Editing a nanobody against ribosomal protein bS6

The starting design is a nanobody (VHH) modelled against the strands and neighbouring loops of bS6, a protein of the bacterial small ribosomal subunit.

Target sequence: MAGEVRDYEMVYILRPDLDEEGRRAKIAKVQQIIESEEGTVQTTDEWGTRILAYEIDHFREGYYVLVTFALPADRVRKVEERLAMDDALLRYQTVRVSKN

Starting design: EVQLLESGGGEVQPGGSLRLSCAASGFTLSDFYMSWYRQAPGKQREWVSIIDSDGSISYAESVKGRFTISRDNAKNTLYLQMSSLRAEDTAVYYCARTYDLFGRYEAPVVAYWGQGTLVTVKP

Here is the predicted structure of the unmutated complex.
């Protein structure tokens, strides 16, 4: 159960002050973090710039991305720990999904 | 693929009751935070209620004690039981699949909206 591969969704918010190249690099980095923990990214859906519910680091907007992936369940914490270390990510939430 | 279909709206007298349903397809409803919103004519869409994946529930102050959110996991359906209805409850009601990115139930992030169902409370 702990190492069993499960499907997940994550919504994350990038700083709005990244240029296009920087944004591409951060989206790729999130994918690389997932893959380095034996995960497989299935889709990445860029929702674009939206207003935040409150200011974070003096930003009122952020760039929202939805990523779906498969990952061993015991690796979710490590993925999130690595994401927490990146100042470009303002917020993220991972949800386990039941449909395979 | 993700679809949310609301039903159960209609015309009701003040003090009356209605039960709204939201049939979900393309995902397992209990995996997600699910919310009801409403939009009165000429007003901004406002949050009404949320049920999280663990079953924890919260309500907007304006509906607390009158509305009850629930779900039926076997039918993959979200409900909003409305009672003691008032004229100010007149609105299009939307169900939504949401995330809690900000740690505040009253400010969820909406991933998908339903089409809406109209509730009219007549004087």
């Amino acid at each position: 159960m702990a190492g069993e591969v499960r499907d997940y969704e994550m919504v994350y918010i990038l700083r709005p002050d990244l240029d296009e190249e920087g944004r591409r690099a951060k989206i790729a980095k999130v994918q690389q973090i997932i893959e380095s923990e034996e995960g497989t990214v299935q889709t990445t859906d860029e929702w674009g710039t939206r207003i935040l519910a409150y200011e974070i680091d003096h930003f009122r907007e952020g760039y929202y991305v939805l990523v779906t992936f498969a990952l061993p369940a015991d690796r979710v914490r490590k993925v999130e720990e690595r994401l927490a270390m990146d100042d470009a990510l303002l917020r993220y939430q991972t949800v386990r999904v039941s449909k395979n | 693929e993700v679809q949310l279909l609301e039903s159960g709206g209609g015309e009701v007298q003040p003090g009356g009751s209605l039960r709204l349903s939201c049939a979900a397809s393309g995902f397992t409803l209990s995996d997600f935070y699910m919310s009801w919103y409403r939009q009165a004519p000429g007003k901004q869409r406002e949050w009404v209620s949320i049920i999280d994946s663990d079953g924890s529930i919260s309500y907007a102050e304006s509906v607390k004690g009158r509305f009850t959110i629930s779900r039926d996991n076997a039918k993959n359906t979200l409900y909003l039981q409305m009672s003691s209805l008032r004229a100010e409850d007149t609105a299009v009601y939307y169900c939504a699949r949401t995330y809690d990115l900000f740690g505040r139930y009253e400010a969820p992030v909406v991933a998908y909206w339903g089409q809406g169902t109209l509730v009219t409370v007549k004087p």

Numbering runs sequentially along each chain, not by an antibody scheme. The binder's third binding loop, CDR3, supplies most of the interface: Arg97, Tyr99 and Leu101 lie on the target's strands, while Phe102 and Arg104 meet the loop around target Tyr54. In CDR1, Thr28, Asp31 and Phe32 sit near the target's C-terminal end.

All structures and outcomes here are computed, not measured, with each effect judged by comparing predicted interfaces. Every trial edits the incumbent, the best binder so far.

1. Problem: Does histidine in place of both Leu101 and Arg104 strengthen the binder's hold on the target? Solution: No, predicted binding gets far weaker. Leu101 nestles among target Val11, Ile13, Tyr64, Arg91, Tyr92 and Gln93, and Arg104 rests on target Tyr54. The variant cannot be placed reliably. Polar histidine may suit leucine's largely greasy site poorly, but the two edits are not tested separately.

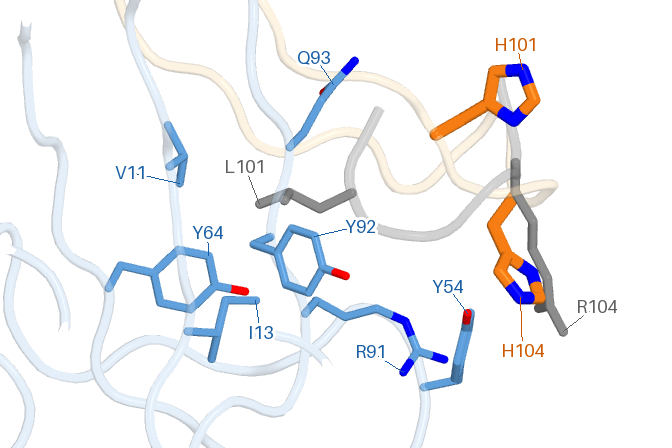
Histidine in place of Leu101 and Arg104, overlaid on the incumbent's pose, with old side chains gray, new ones orange and target residues, including Val11, Ile13 and Tyr54, blue. The close-ups each come from a single predicted structure, whose polar contacts are dashed; some don't hold up in repeat predictions, and the text doesn't count them.

2. Problem: Would a variant with glycine in place of Arg104 bind more weakly than the incumbent, or more strongly? Solution: More weakly, the prediction says. Glycine has no side chain to lay against target Tyr54, and no dependable pose emerges. Losing that contact, loosening the loop, or both could account for the decline.

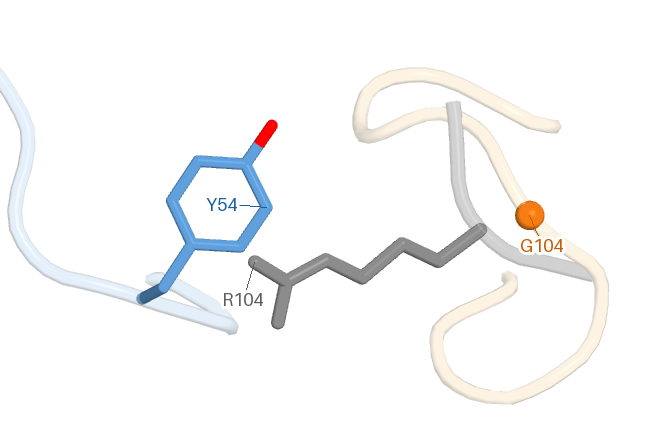
Glycine in place of Arg104, beside target Tyr54.

3. Problem: With phenylalanine in place of Tyr99, would binding suffer? Solution: No, it is predicted to hold steady, and the incumbent stays. Removing the hydroxyl costs a hydrogen bond to target Glu9, but the ring keeps target Val11, Gln93 and Val95 and adds Leu66. Binder Tyr112 now bonds to that glutamate and binder Val109 reaches target Trp47, while CDR1 gives up some contact. The gains and losses seem to cancel.

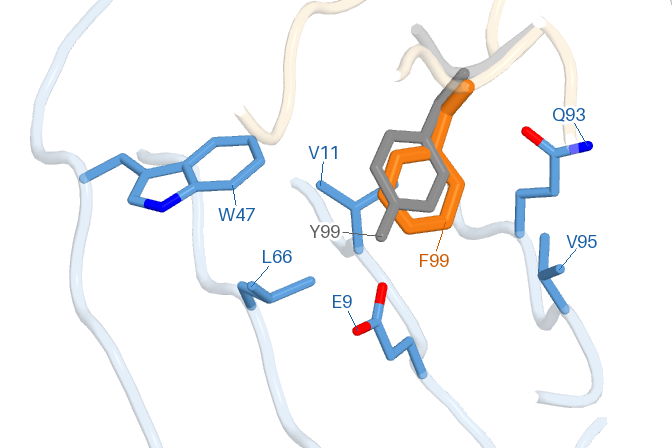
Phenylalanine in place of Tyr99, among target Glu9, Val11, Leu66, Gln93 and Val95.

4. Problem: Do aspartate in place of Tyr99 and leucine in place of Val110 tighten the binder's grip? Solution: No, modelled binding weakens sharply. In the incumbent, Tyr99 bonds to target Glu9 and the Val110 backbone to target Arg50; the variant's position is uncertain. Aspartate removes the ring and would bring negative charge near the glutamate, a plausible penalty, though the leucine may contribute.

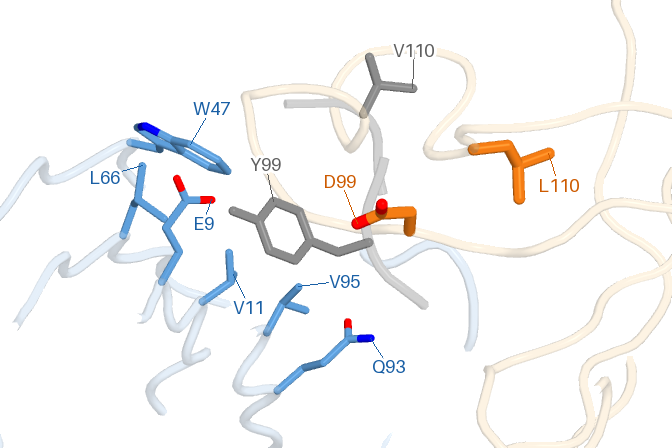
Aspartate in place of Tyr99 and leucine in place of Val110, with target Glu9, Val11 and Trp47.

5. Problem: Would valine in place of Tyr99, with methionine in place of Leu101, make binding weaker or stronger? Solution: Far weaker, by prediction. Both original residues cover target Val11 and Gln93, and no trustworthy arrangement is found without them. Since both replacements are hydrophobic, the strands probably require a particular size and shape as well as greasiness.

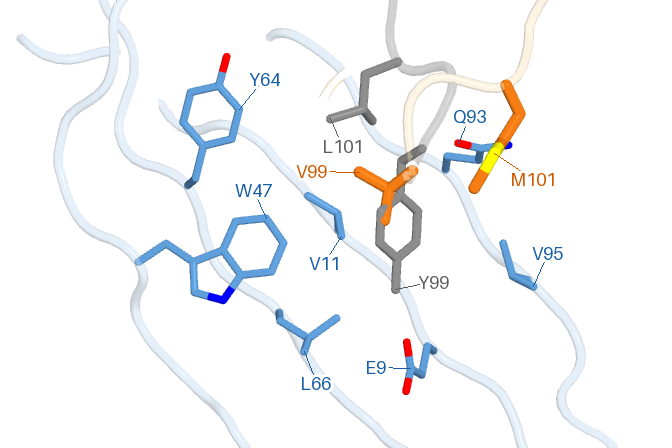
Valine in place of Tyr99 and methionine in place of Leu101, overlaid on the incumbent's pose near target Val11, Tyr64 and Gln93.

6. Problem: With glutamine in place of Asp100 and isoleucine in place of Phe102, would binding suffer? Solution: Yes, it is predicted to suffer badly. Asp100 bonds through its backbone to target Gln93. Phe102 lies against target Ile13, Leu52, Ala53, Tyr54 and Ile56, with a backbone hydrogen bond to that tyrosine. The variant has no settled pose. Isoleucine may fail to fill the ring's space, although glutamine could share the blame.

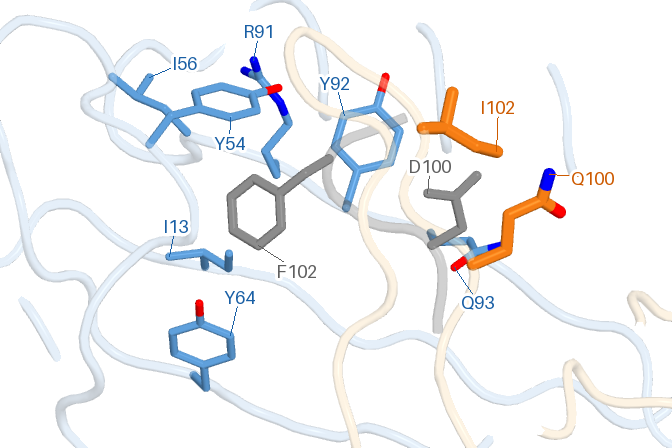
Glutamine in place of Asp100 and isoleucine in place of Phe102, overlaid on the incumbent's pose near target Ile13, Tyr54 and Gln93.

7. Problem: Does leucine in place of Arg97 strengthen the binder's hold? Solution: No, computed binding gets much weaker. Arg97 forms a salt bridge with target Glu9, which uncharged leucine cannot reproduce, and the complex is no longer modelled with confidence. This single edit suggests that the charge pair helps anchor CDR3.

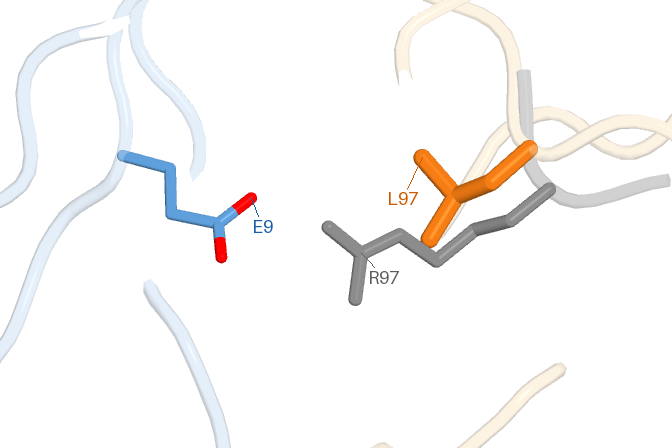
Leucine in place of Arg97, beside target Glu9.

8. Problem: Would a variant with glutamate in place of Val109 bind more weakly or more strongly? Solution: More weakly, as modelled. Val109 leans on target Tyr64, whereas the variant's contacts cannot be read reliably. A charged carboxylate is probably a poor substitute for a compact nonpolar group beside that ring.

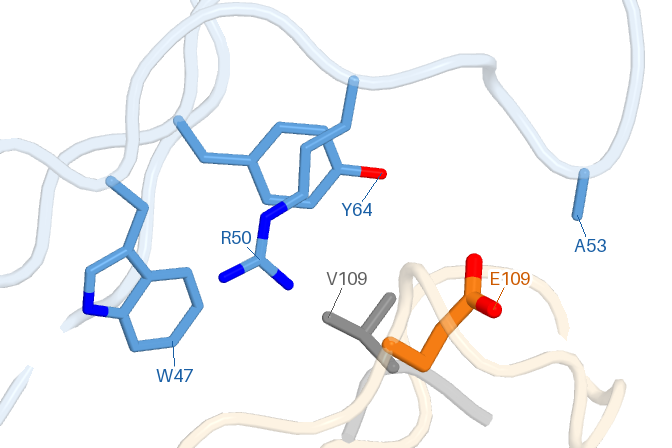
Glutamate in place of Val109, with target Trp47, Arg50, Ala53 and Tyr64.

9. Problem: With isoleucine in place of Thr28, would binding suffer? Solution: No, it is expected to stay level, so the edit is not kept. Thr28 touches target Ser98, and isoleucine extends to target Asn100 as well. The extra contact at the tip of the target's chain apparently adds little alone.

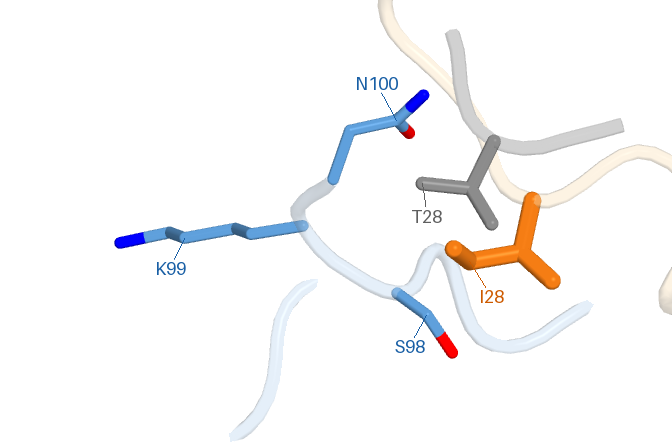
Isoleucine in place of Thr28, beside target Ser98, Lys99 and Asn100.

10. Problem: Do isoleucine in place of Thr28, phenylalanine in place of Tyr99 and asparagine in place of Asp100 strengthen the hold? Solution: Yes, predicted binding strengthens, and this becomes the incumbent. Ile28 spans target Ser98, Lys99 and Asn100. Phe99 trades the hydrogen bond for wider packing that adds target Glu9, Met10 and Leu66, while binder Asn100 keeps the backbone bond to target Gln93. Binder Val109 gains target Trp47, though binder Asp31 and Phe32 lose some contact. The first two edits are each neutral alone, so the benefit may come from removing aspartate's charge or from the combination.

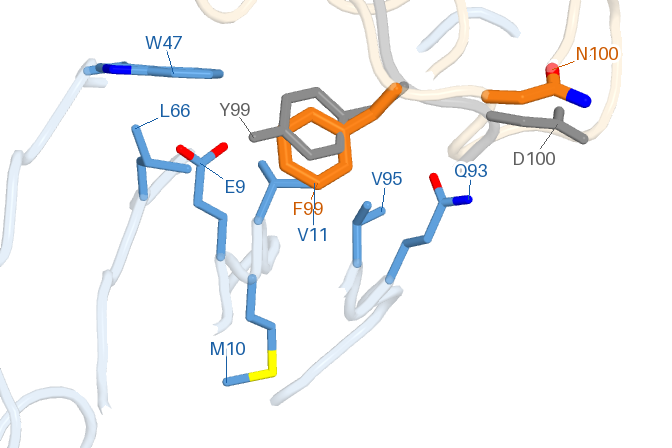
Phenylalanine in place of Tyr99 and asparagine in place of Asp100, with target Glu9, Met10, Leu66 and Gln93.

11. Problem: Would alanine in place of Phe99 leave binding weaker than the incumbent's, or stronger? Solution: Much weaker, according to the prediction. The ring covers target Glu9, Met10, Val11, Leu66, Gln93 and Val95, and with only a methyl group there the binder finds no convincing position. The likely cause is a gap left over the strands.

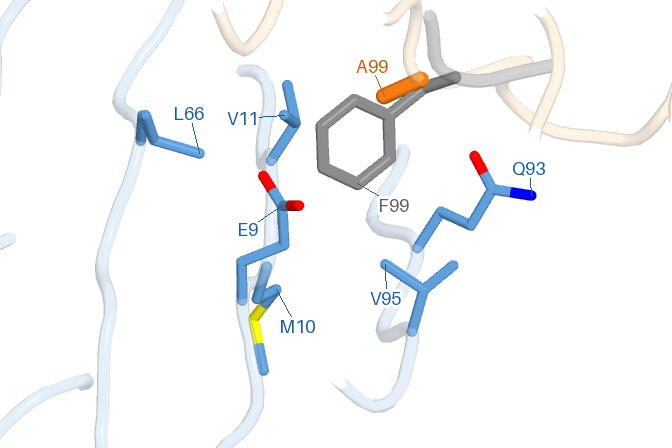
Alanine in place of Phe99, among target Glu9, Val11, Leu66 and Val95.

12. Problem: With threonine in place of Ile28 and leucine in place of Phe102, would binding suffer? Solution: Yes, the computed loss is large. Ile28 meets the target's tail and Phe102 its Tyr54 loop, but the variant's pose is too doubtful to show what survives. As in trial 6, an aliphatic residue may be an inadequate stand-in for the ring, though again a second edit clouds the reading.

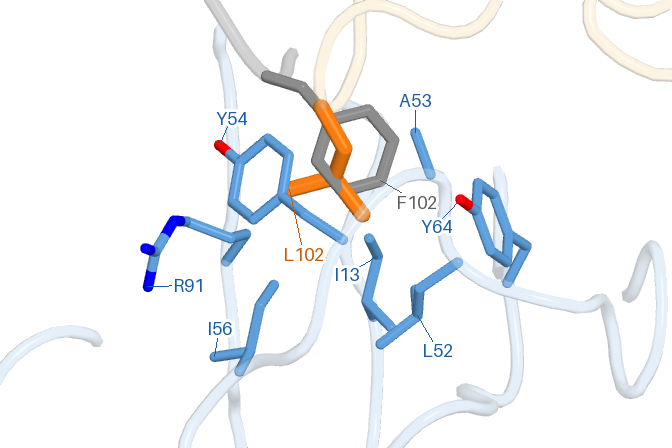
Leucine in place of Phe102, with target Ile13, Leu52, Tyr54 and Ile56.

13. Problem: Does tyrosine in place of both Phe27 and Phe102 strengthen the hold? Solution: No, predicted binding gets weaker. Phe27 has a backbone hydrogen bond to target Asn100, whereas Tyr27 only grazes the tail. Tyr102 stays on the target's Tyr54 loop and gains a hydrogen bond to target Tyr64, but loses target Ile13 and Ile56. Binder Phe32 picks up target Arg96. The new polar bond may not repay the lost hydrophobic packing, but either edit could be responsible.

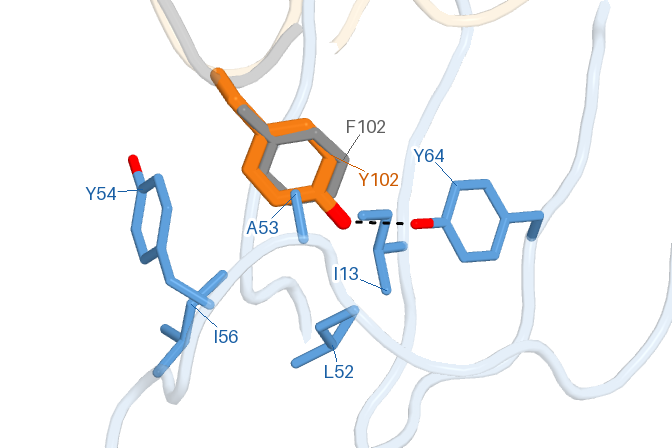
Tyrosine in place of Phe102, with target Ile13, Tyr54, Ile56 and Tyr64.

14. Problem: Would a variant with alanine in place of Val109 bind more weakly or more strongly? Solution: Far more weakly, as computed. In this incumbent Val109 touches both target Trp47 and Tyr64, and trimming it leaves the binder's placement unresolved. Alanine is probably too short to span the two aromatic side chains.

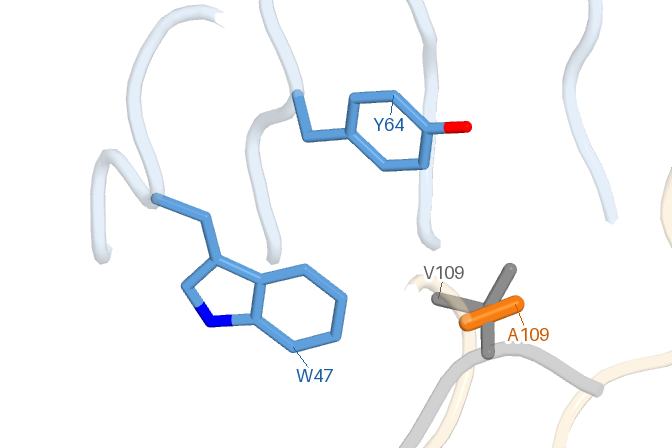
Alanine in place of Val109, beside target Trp47 and Tyr64.

15. Problem: With valine in place of Thr98, would binding suffer? Solution: No, predicted binding actually improves, and the edit is carried forward. Neither residue makes lasting contact with the target. Elsewhere, binder Asp31 regains its hydrogen bond to the backbone of target Ser98, while binder Phe27 and Ile28 lose contact with target Asn100 and Lys99, respectively. These shifts do not clearly explain the gain; valine may act indirectly, through the shape of CDR3.

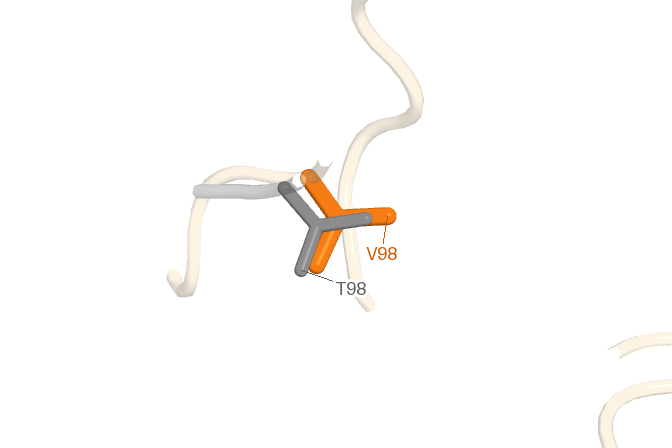
Valine in place of Thr98, with no target residue near enough to draw.

16. Problem: Do leucine in place of Phe32 and proline in place of Val110 strengthen the hold? Solution: Yes, modelled binding strengthens greatly, and both edits enter the incumbent. Leu32 keeps only target Val95 from a patch that also includes Glu9 and Val97, and Pro110, like the valine, merely brushes target Trp47. The gains lie elsewhere: binder Ile28 bonds backbone to backbone with target Ser98, binder Tyr112 bonds to target Glu9, and binder Phe99 rests against target Met10. Binder Asp31 loses its bond to the target backbone, and binder Leu101 leaves target Val11. A smaller CDR1 side chain and a stiffer CDR3 may let the binder settle better, but neither edit can be credited alone.

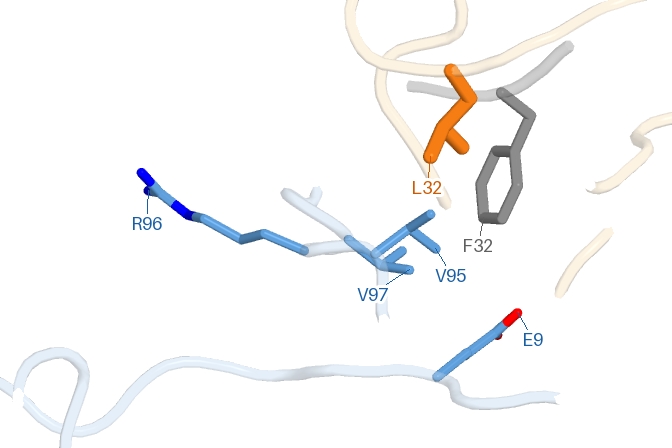
Leucine in place of Phe32, with target Glu9, Val95, Arg96 and Val97.

17. Problem: Would phenylalanine in place of Tyr33, with glycine in place of Arg97, make binding weaker or stronger? Solution: Weaker, the prediction indicates. Position 33 loses a faint touch on target Gln93, and position 97 loses the salt bridge to target Glu9, although binder Leu101 recovers target Val11. Given trial 7, the missing salt bridge is the likelier cause.

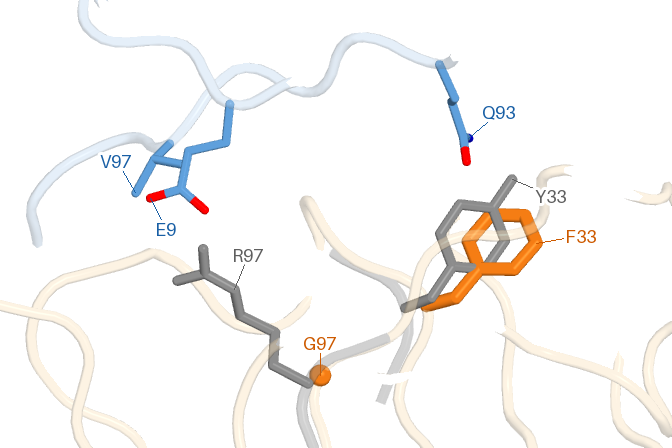
Glycine in place of Arg97 and phenylalanine in place of Tyr33, with target Glu9, Gln93 and Val97.

18. Problem: With threonine in place of Ile28, leucine in place of Phe102 and phenylalanine in place of Arg104, would binding suffer? Solution: Yes, it is predicted to suffer severely. Ile28 holds the target's tail, and Phe102 and Arg104 both touch target Tyr54. No credible pose remains. The first two edits already fare badly together in trial 12, and a ring at 104 does not rescue them here.

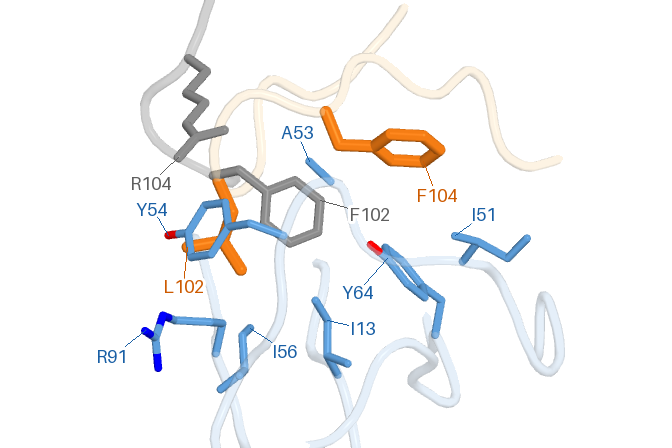
Leucine in place of Phe102 and phenylalanine in place of Arg104, with target Ile13, Ala53, Tyr54 and Ile56.

19. Problem: Do valine in place of Leu32, tyrosine in place of Phe99 and isoleucine in place of Arg104 strengthen the hold? Solution: No, computed binding gets weaker. Val32 scarcely reaches target Val95. Tyr99 restores the hydrogen bond to target Glu9 but gives up target Met10 and Leu66, while Ile104 still rests on target Tyr54. Thinner packing over the strands may explain the decline, though the three effects cannot be separated.

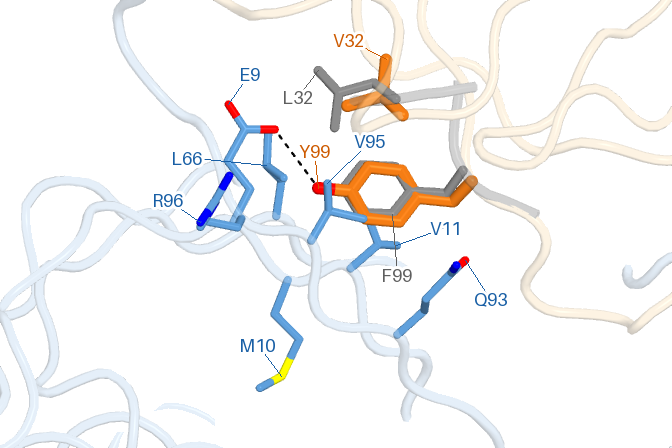
Tyrosine in place of Phe99 and valine in place of Leu32, with target Glu9, Met10, Leu66 and Val95.

The best design overall is the incumbent from trial 16, predicted to bind far better than the start and modelled with a confident interface. It carries Ile28, Leu32, Val98, Phe99, Asn100 and Pro110.

Final design: EVQLLESGGGEVQPGGSLRLSCAASGFILSDLYMSWYRQAPGKQREWVSIIDSDGSISYAESVKGRFTISRDNAKNTLYLQMSSLRAEDTAVYYCARVFNLFGRYEAPVPAYWGQGTLVTVKP

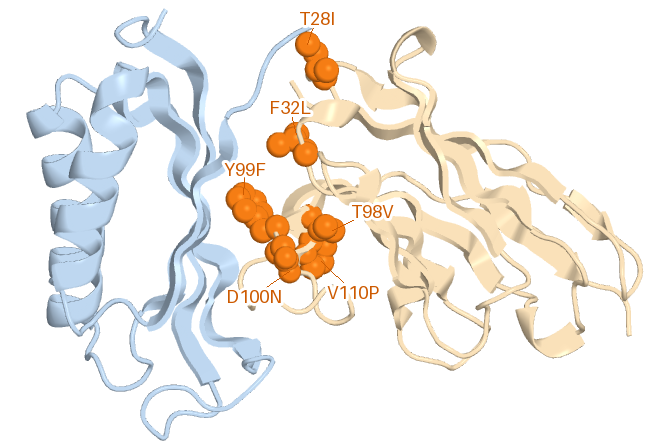
The whole final complex, with the target pale blue, the binder pale orange and side chains that differ from the start as orange spheres.

Against this target, the predictions favor a CDR3 that combines well-fitted hydrophobic side chains with a charge pair. Binder Arg97 pairs with target Glu9, supported by Tyr112. Position 99 needs an aromatic ring over the strands, with phenylalanine and tyrosine about equal when compared alone. Position 109 does better with valine than with alanine or glutamate beside target Trp47 and Tyr64, and position 104 does better with arginine than glycine against target Tyr54. Leucine at 101 and phenylalanine at 102 also appear worth keeping, although that evidence comes only from combined edits.

Around this core, the predictions favor valine at 98, leucine at 32 together with proline at 110, and isoleucine at 28 together with Phe99 and Asn100 in the binder. They disfavor shrinking the main packing residues, putting negative charge on the hydrophobic patches, and giving up the salt bridge. Variants that gain a hydroxyl's hydrogen bond while losing nonpolar packing also come out behind.